User: Which surface of TagF, a type VI secretion system-associated protein from Xanthobacteraceae, does this 65-residue minibinder cover?

Target: MPPDTLRGERSGGAGCGLFGKIPSKDDFLRRGLPMSFVAPWDAWLTRMMATGAEPTDAAWTAAYLTSPPWRFALDPGLAGPQGWIGVVASSLDRFGRAFPLTLAAPFARPLGILDLHEETRPFTDAMEAMVLQVIEGALDVDAAAAGLPGLAARLLPPAAENAVRRMTPEGASRADRTWVLTGRPLPSVGGAAADLLTWSLRAGAGGPVGLSCWWHEGWEGEPPAWLMTRGLPAPEMFLRMMDGRWSRAAGAECP

Starting binder: SEEARRRGRHLLARLDGDNDPKELKILRYAVTFIRDVPEMFGESAPELLRRARERIARIEEEMRR

Backbone model:
């Protein structure tokens, strides 16, 4: 009996692409990604860039330009009807206008959110390397776009696999609508991810909005971090993702 | 221009630190933006770029030992 889930296994190749700005270009780039993804993603990032002027533009810019690339997974409905996995990295256009570069592939694993960061690591490692190479000018935009479907086909795990929910996470911090885990190897908090998903679904009892997960496996001066939230991150959370300040408070609460 | 100089100072402060190999990614990232969009950093851009590259070179040399 064939699996009937929409997975990155087969469809991970179709609809893969990139969107955003790079320093060598004077306008937006879009390759391979459908407008059903790009439109809500653009709107969300535009709001995030607009709220970054506090307290000073210069300090925000420095934090923005040194923030880690973030890996992410989106439930269906957050950016169009499909689920997504990708990487977003801070960028600028040739005129210094701030807007991130995103690489994304269709991917959904509703019951398999557990250990997603570990299960997708070969693919998200490749995506992170690619997004940085494109920003740096070391990899041509069209070459990156052409190569991404093949990477997804080879490296993205089958979305149809059943995922057994693991039990209560230990050391997980429970903030309001966003759960953050820091300072540990991401695999060691895999069980925490499962329970955070469960808690989020229960806490949202009547909430129609899906979840997004975000992580990085360590960046200069920043320990590994993982977070999950309903919808896409709010401006306050996006600021914490750039500067890492929440991760210290969350880590202190966990141990 | 004044704002550009402030951005340069803040960026440099974010990148200032020990010659830790983990800083290479951030420094290369910063070099890209300083190199390709120097107007963001005003008249400070050449000095910032020079300092970032010097630090990269020092870290790389220490890693070869």
């Amino acid at each position: 009996m064939p699996p009937d889930t929409l997975r990155g296994e087969r469809s991970g190749g179709a609809g893969c692409g990139l969107f955003g700005k790079i320093p060598s270009k004077d306008d937006f780039l879009r390759r391979g990604l459908p407008m059903s993804f790009v439109a809500p993603w653009d709107a969300w990032l535009t709001r995030m860039m607009a709220t970054g002027a506090e307290p000073t533009d210069a300090a925000w810019t420095a934090a923005y330009l040194t923030s880690p690339p973030w890996r992410f997974a989106l439930d269906p409905g957050l950016a169009g009807p499909q689920g997504w996995i990708g990487v977003v990295a801070s960028s600028l256009d040739r005129f210094g206008r701030a807007f991130p570069l995103t690489l994304a592939a269709p991917f959904a694993r509703p019951l398999g959110i557990l250990d997603l960061h570990e299960e997708t690591r070969p693919f998200t490692d490749a995506m992170e390397a690619m997004v940085l190479q494109v920003i740096e000018g070391a990899l041509d935009v069209d070459a990156a776009a052409a190569g991404l479907p093949g990477l997804a086909a080879r490296l993205l795990p089958p979305a149809a696999e059943n995922a057994v929910r693991r039990m209560t996470p230990e050391g997980a911090s429970r903030a309001d609508r966003t759960w953050v885990l820091t300072g540990r190897p991401l695999p060691s908090v895999g069980g925490a991810a499962a329970d955070l998903l469960t808690w989020s679904l229960r806490a949202g009892a009547g909430g129609p909005v899906g979840l997004s997960c975000w992580w990085h496996e360590g960046w200069e001066g920043e320990p590994p971090a993982w977070l999950m939230t309903r919808g896409l991150p709010a401006p306050e959370m996006f600021l914490r993702m750039m500067d890492g300040r929440w991760s210290r408070a969350a880590g202190a609460e966990c141990p | 221009s004044e704002e550009a100089r402030r951005r340069g100072r803040h960026l440099l402060a974010r990148l200032d630190g020990d010659n830790d190999p983990k800083e290479l990614k951030i420094l290369r990232y910063a070099v890209t933006f300083i190199r390709d969009v120097p107007e963001m950093f005003g008249e400070s851009a050449p000095e910032l770029l020079r300092r970032a590259r010097e630090r990269i070179a020092r870290i790389e040399e220490e890693m070869r030992r």

Expert: It covers the target helix around Ala62, a nonpolar patch formed by Pro23, Leu65, Leu92 and Ile135, and the loop carrying Trp219 and Glu220. The binder's first helix follows the target helix, while its second reaches from the loop to the patch. All structures and effects on binding described here are computed rather than measured. Each round is compared with the working design, the best one so far.

User: What happens with T32F and F33L?

Expert: The pair scores far below the start. Binder Thr32 originally rests against target Ile135 and Glu136, and binder Phe33 fills the nonpolar patch. The variant has no reliably predicted placement, so its contacts are unknown. Added bulk at 32 or a smaller side chain at 33 could each spoil the fit.

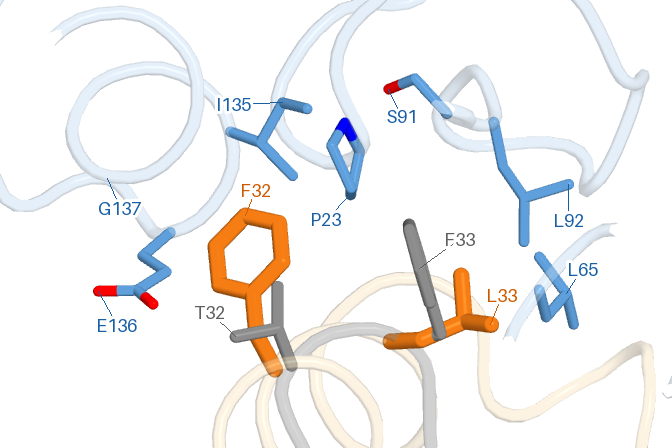
T32F and F33L overlaid on the earlier pose near target Pro23, Leu65 and Ile135, with old side chains gray, new ones orange and target residues blue. In every panel, a dashed line is a polar contact in that particular model; the description keeps to bonds found in a majority of the models.

User: And R35K?

Expert: It brings a large predicted loss. Binder Arg35 hydrogen-bonds to the backbone of target Glu136, and with lysine no trustworthy pose emerges. The charge is unchanged, so arginine's reach or bonding geometry may be what matters.

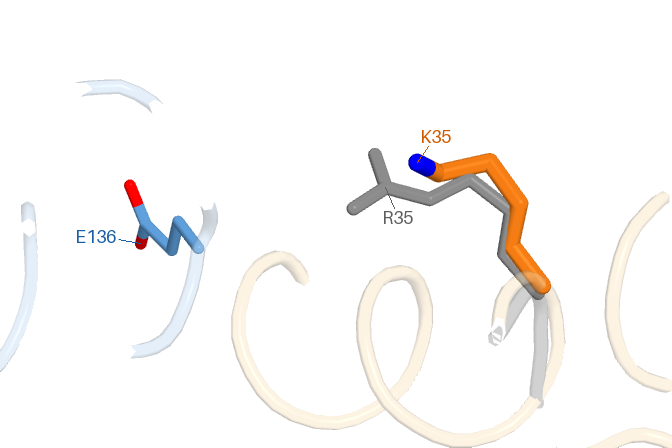
R35K beside target Glu136.

User: What about Y29R?

Expert: It comes out far ahead in the prediction and becomes the working design. The tyrosine leans on target Leu132. Arginine keeps that contact, adds target Ile135 and hydrogen-bonds to the backbone of target Ser67. It plausibly suits this spot because its long stem can lie along nonpolar residues while its tip finds a backbone carbonyl.

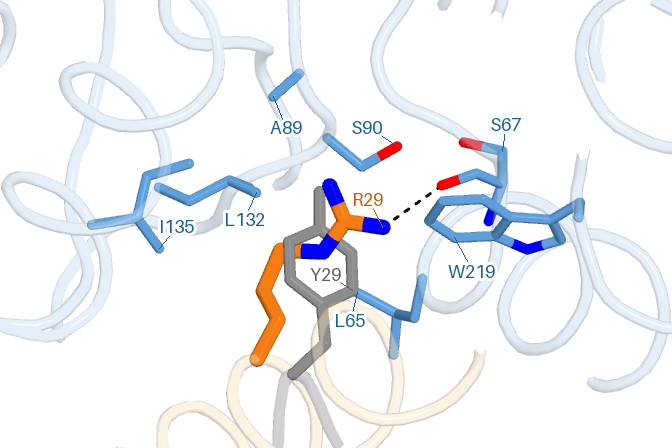
Y29R among target Ser67, Leu132 and Ile135.

User: How do F33W and R35K fare together?

Expert: They underperform heavily in silico. Tryptophan retains the phenylalanine's partners, adding target Ser90 and a hydrogen bond to the backbone of target Leu65. Binder position 35 loses its faint contact with target Glu136, and binder Arg29 leaves target Ile135. The larger ring may disturb its neighbors, but this round cannot separate the edits.

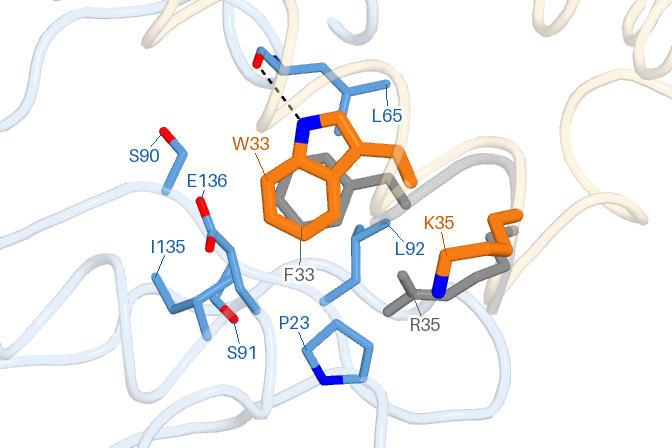
F33W and R35K with target Leu65, Ser90, Leu92 and Glu136.

User: What does R7L do?

Expert: The prediction is essentially level, so the edit is not kept. In the binder's first helix, Arg7 touches target Ala58 and Thr61, whereas leucine touches Thr61 and Ala62. Trading one alanine for another looks like an even exchange here.

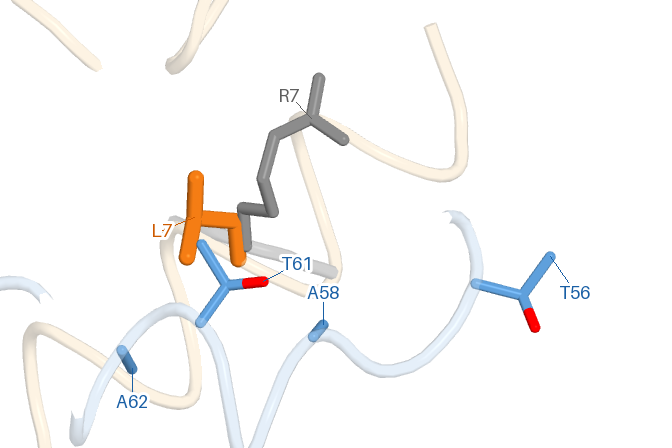
R7L near target Ala58, Thr61 and Ala62.

User: And D18L?

Expert: This is a predicted gain, and Leu18 joins Arg29 in the working design. Asp18, in the loop between the binder's helices, has no lasting target contact, while leucine reaches target Glu220. The added contact may help, as may removing a negative charge near a glutamate.

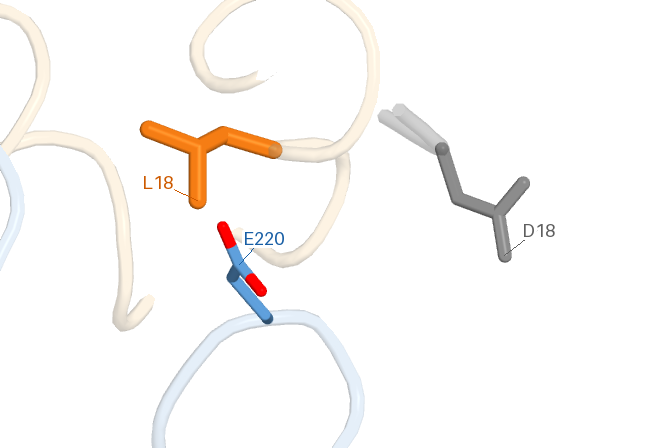
D18L beside target Glu220, with the old binder overlaid on the new pose.

User: What comes of E23M with D36L?

Expert: They score far below the working design. Binder Glu23 lies against target Trp219 and hydrogen-bonds to the backbone of target Glu220 and Gly221; methionine merely touches Glu220. Binder Asp36 grazes target Pro23, while leucine settles against Pro23 and Glu136. The lost hydrogen bonds may cost something, but either edit could be responsible.

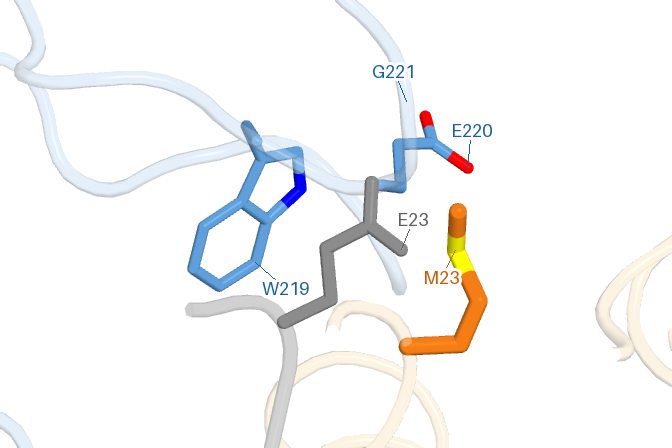
E23M by target Trp219, Glu220 and Gly221.

User: How about H10L?

Expert: It scores about the same, and the binder keeps His10. Both side chains cover target Ala58 and Ala59 from the first helix, suggesting that histidine's polar ring is not essential there.

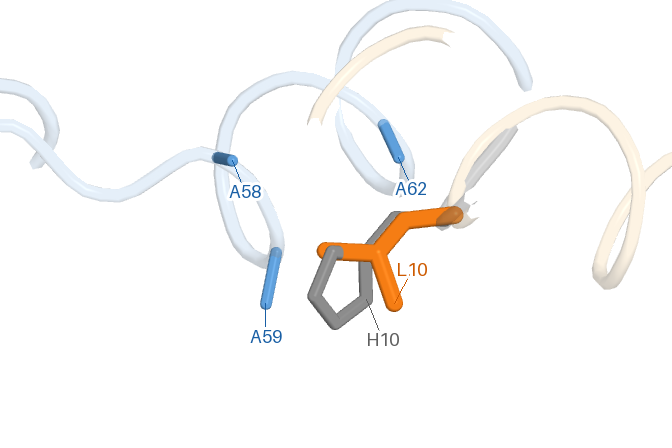
H10L facing target Ala58, Ala59 and Ala62.

User: What does R7L do now that the binder has Leu18?

Expert: It comes out behind in the prediction. Leucine again exchanges target Ala58 for Ala62, so the local contacts do not explain the different outcome. Farther away, binder Met40 leaves target Gly96, and binder Arg29 loses a hydrogen bond that it makes to the backbone of target Leu65 in the working design.

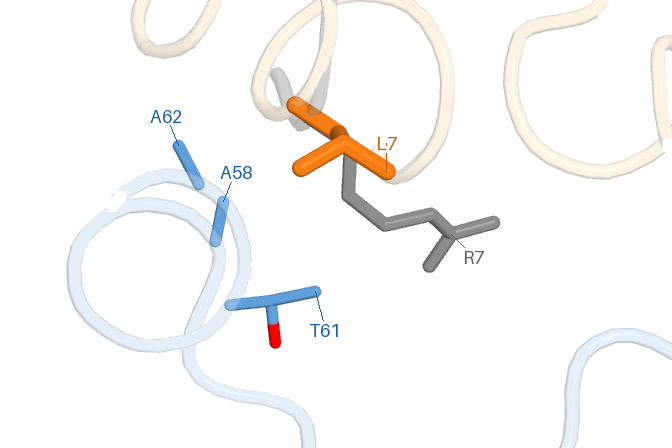
R7L alongside target Ala58, Thr61 and Ala62.

User: And R7Q with D20M?

Expert: The predicted loss is large. Glutamine touches target Ala58 and Thr61 just as arginine does, and binder loop position 20 has no persistent contact before or after. The edited sites offer little explanation, though binder Arg29 again loses its bond to target Leu65, and binder Arg14 parts from target Ala63.

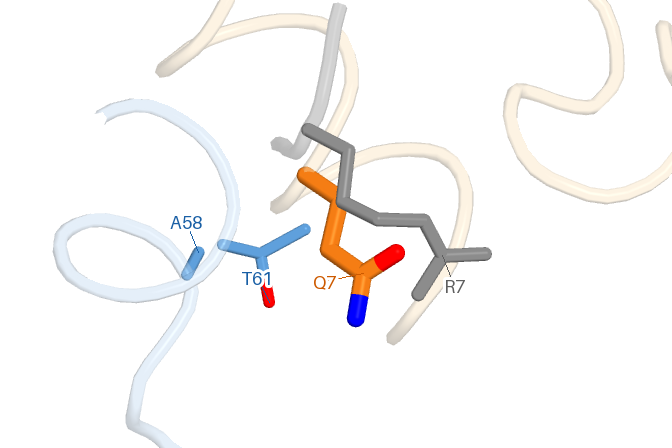
R7Q next to target Ala58 and Thr61.

User: What happens with H10V and R29Y?

Expert: They fall far behind in the prediction. Valine keeps target Ala58 but misses Ala59, which histidine reaches. Tyrosine lies against target Ser90, Leu132 and Ile135, without arginine's hydrogen bonds to the backbone of Leu65 and Ser67. Given the earlier result for Y29R alone, its reversal is the likelier cause.

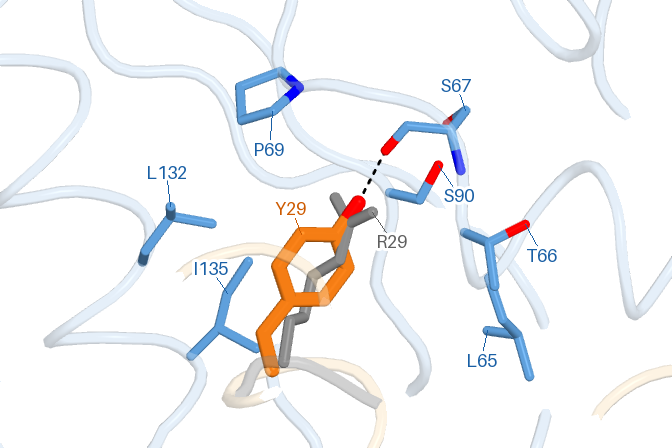
R29Y among target Leu65, Ser67, Ser90, Leu132 and Ile135.

User: What about L11F plus K25R?

Expert: This pair underperforms by a wide margin in silico. Binder Leu11 only brushes the target helix, while phenylalanine meets its Ala62, Leu65 and Thr66. At binder position 25, arginine preserves lysine's salt bridge to target Glu128 but swaps Pro69 and Leu132 for Trp219 and a backbone bond to Gly218. Binder Arg29 loses its hold on target Leu65 and Ile135, so the added bulk may shift the fit.

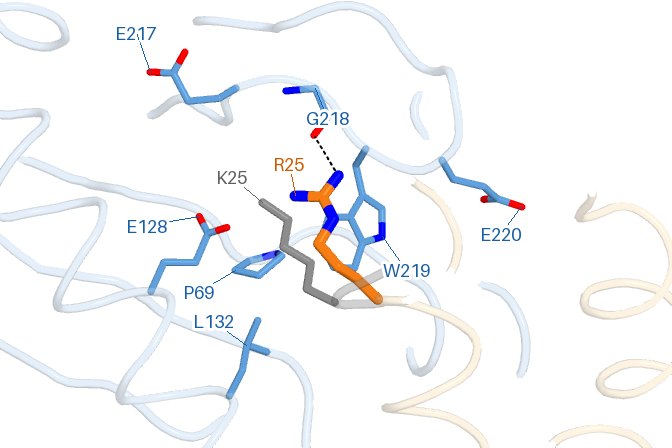
K25R with target Pro69, Glu128, Gly218 and Trp219.

User: And E23D with R29Y?

Expert: Together they score far below the working design. Aspartate, shorter than glutamate, loses target Trp219 and the backbone bonds to Glu220 and Gly221. Tyrosine bonds to the backbone of target Ser90 in place of arginine's links to Leu65 and Ser67. Both edits may contribute.

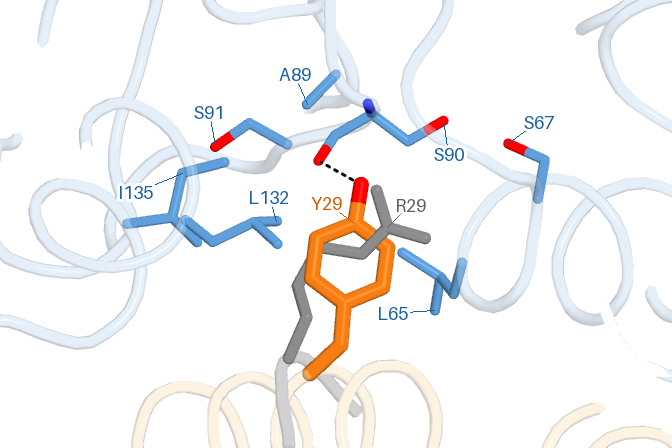
R29Y near target Leu65, Ser67 and Ser90.

User: What does D16E change?

Expert: The prediction hardly moves, so the working design stands. Neither acid at this position in the binder's first helix makes sustained contact with the target.

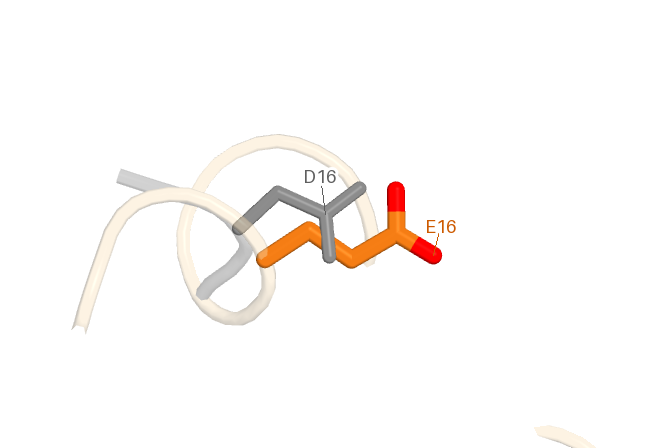
D16E, with no target residue close enough to draw.

User: How does D36L fare alone?

Expert: It produces a large predicted loss. Leucine sits more firmly on target Pro23 than aspartate does, but binder Glu23 and Arg29 lose their backbone bonds to target Glu220 and Leu65, respectively. A closer local contact seems to come at the expense of distant ones. This edit might also account for the earlier loss alongside E23M.

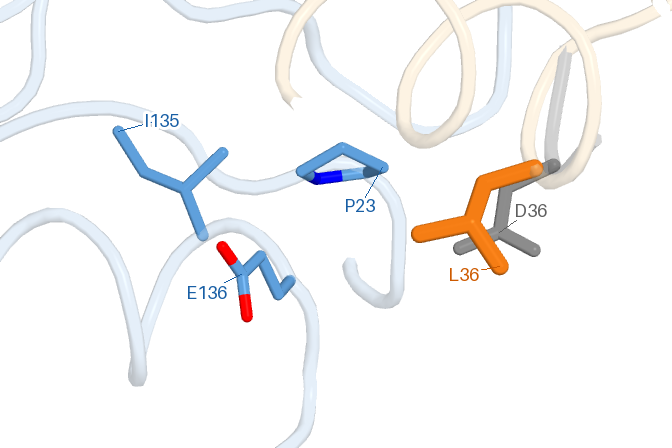
D36L near target Pro23, Ile135 and Glu136.

User: And R7L with E23S?

Expert: The pair outperforms the working design in silico, and both edits are kept. Binder Leu7 again trades target Ala58 for Ala62. Binder Ser23 keeps target Trp219 but gives up glutamate's backbone bonds. Meanwhile, binder Leu18 and Lys22 gain contact with Trp219, and binder Asp20 bonds to the backbone of target Glu220. A small, uncharged residue may let the binder nestle against this acidic loop. R7L alone gives no predicted gain, which points toward serine or the combination, but E23S is never tried alone.

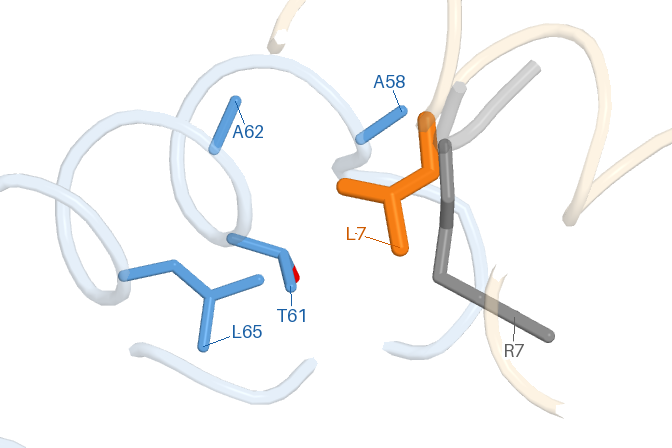
R7L with target Ala58, Thr61, Ala62 and Leu65.

User: Which design is best overall?

Expert: The one carrying R7L, D18L, E23S and Y29R, which scores far above the start and has a confidently predicted interface.

Final binder: SEEARRLGRHLLARLDGLNDPKSLKILRRAVTFIRDVPEMFGESAPELLRRARERIARIEEEMRR

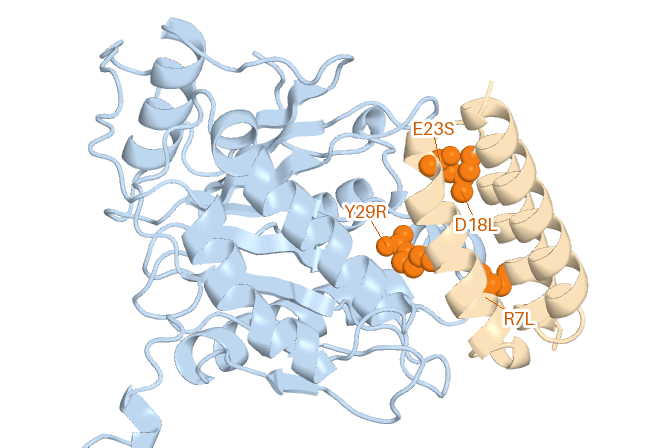
The final complex, with the target pale blue, the binder pale orange and side chains that differ from the start as orange spheres.

User: What does this target want from a binder?

Expert: The predictions most clearly favor arginine at binder position 29, lying against target Ile135 and bonding to the backbone of Leu65 and Ser67. Losing the Leu65 bond repeatedly accompanies poorer outcomes, though that does not prove cause. They also favor leucine at 18 by the target's Trp219 loop and, when paired with leucine at 7, a small serine at 23.

The modelled interface further rests on binder Phe33 in the nonpolar patch, flanked by Val37, Met40 and Phe41. Binder Lys25 pairs with target Glu128, and binder Arg14 bonds to target Thr66. The binder tolerates leucine at 10 and glutamate at 16.

The predictions argue against tyrosine at 29, lysine at 35 and leucine at 36. Resizing Phe33 or enlarging binder positions 11, 25 or 32 also looks risky, although that evidence comes only from paired edits. Extra contact at one site is no assurance of a predicted gain when it unsettles the rest of the interface.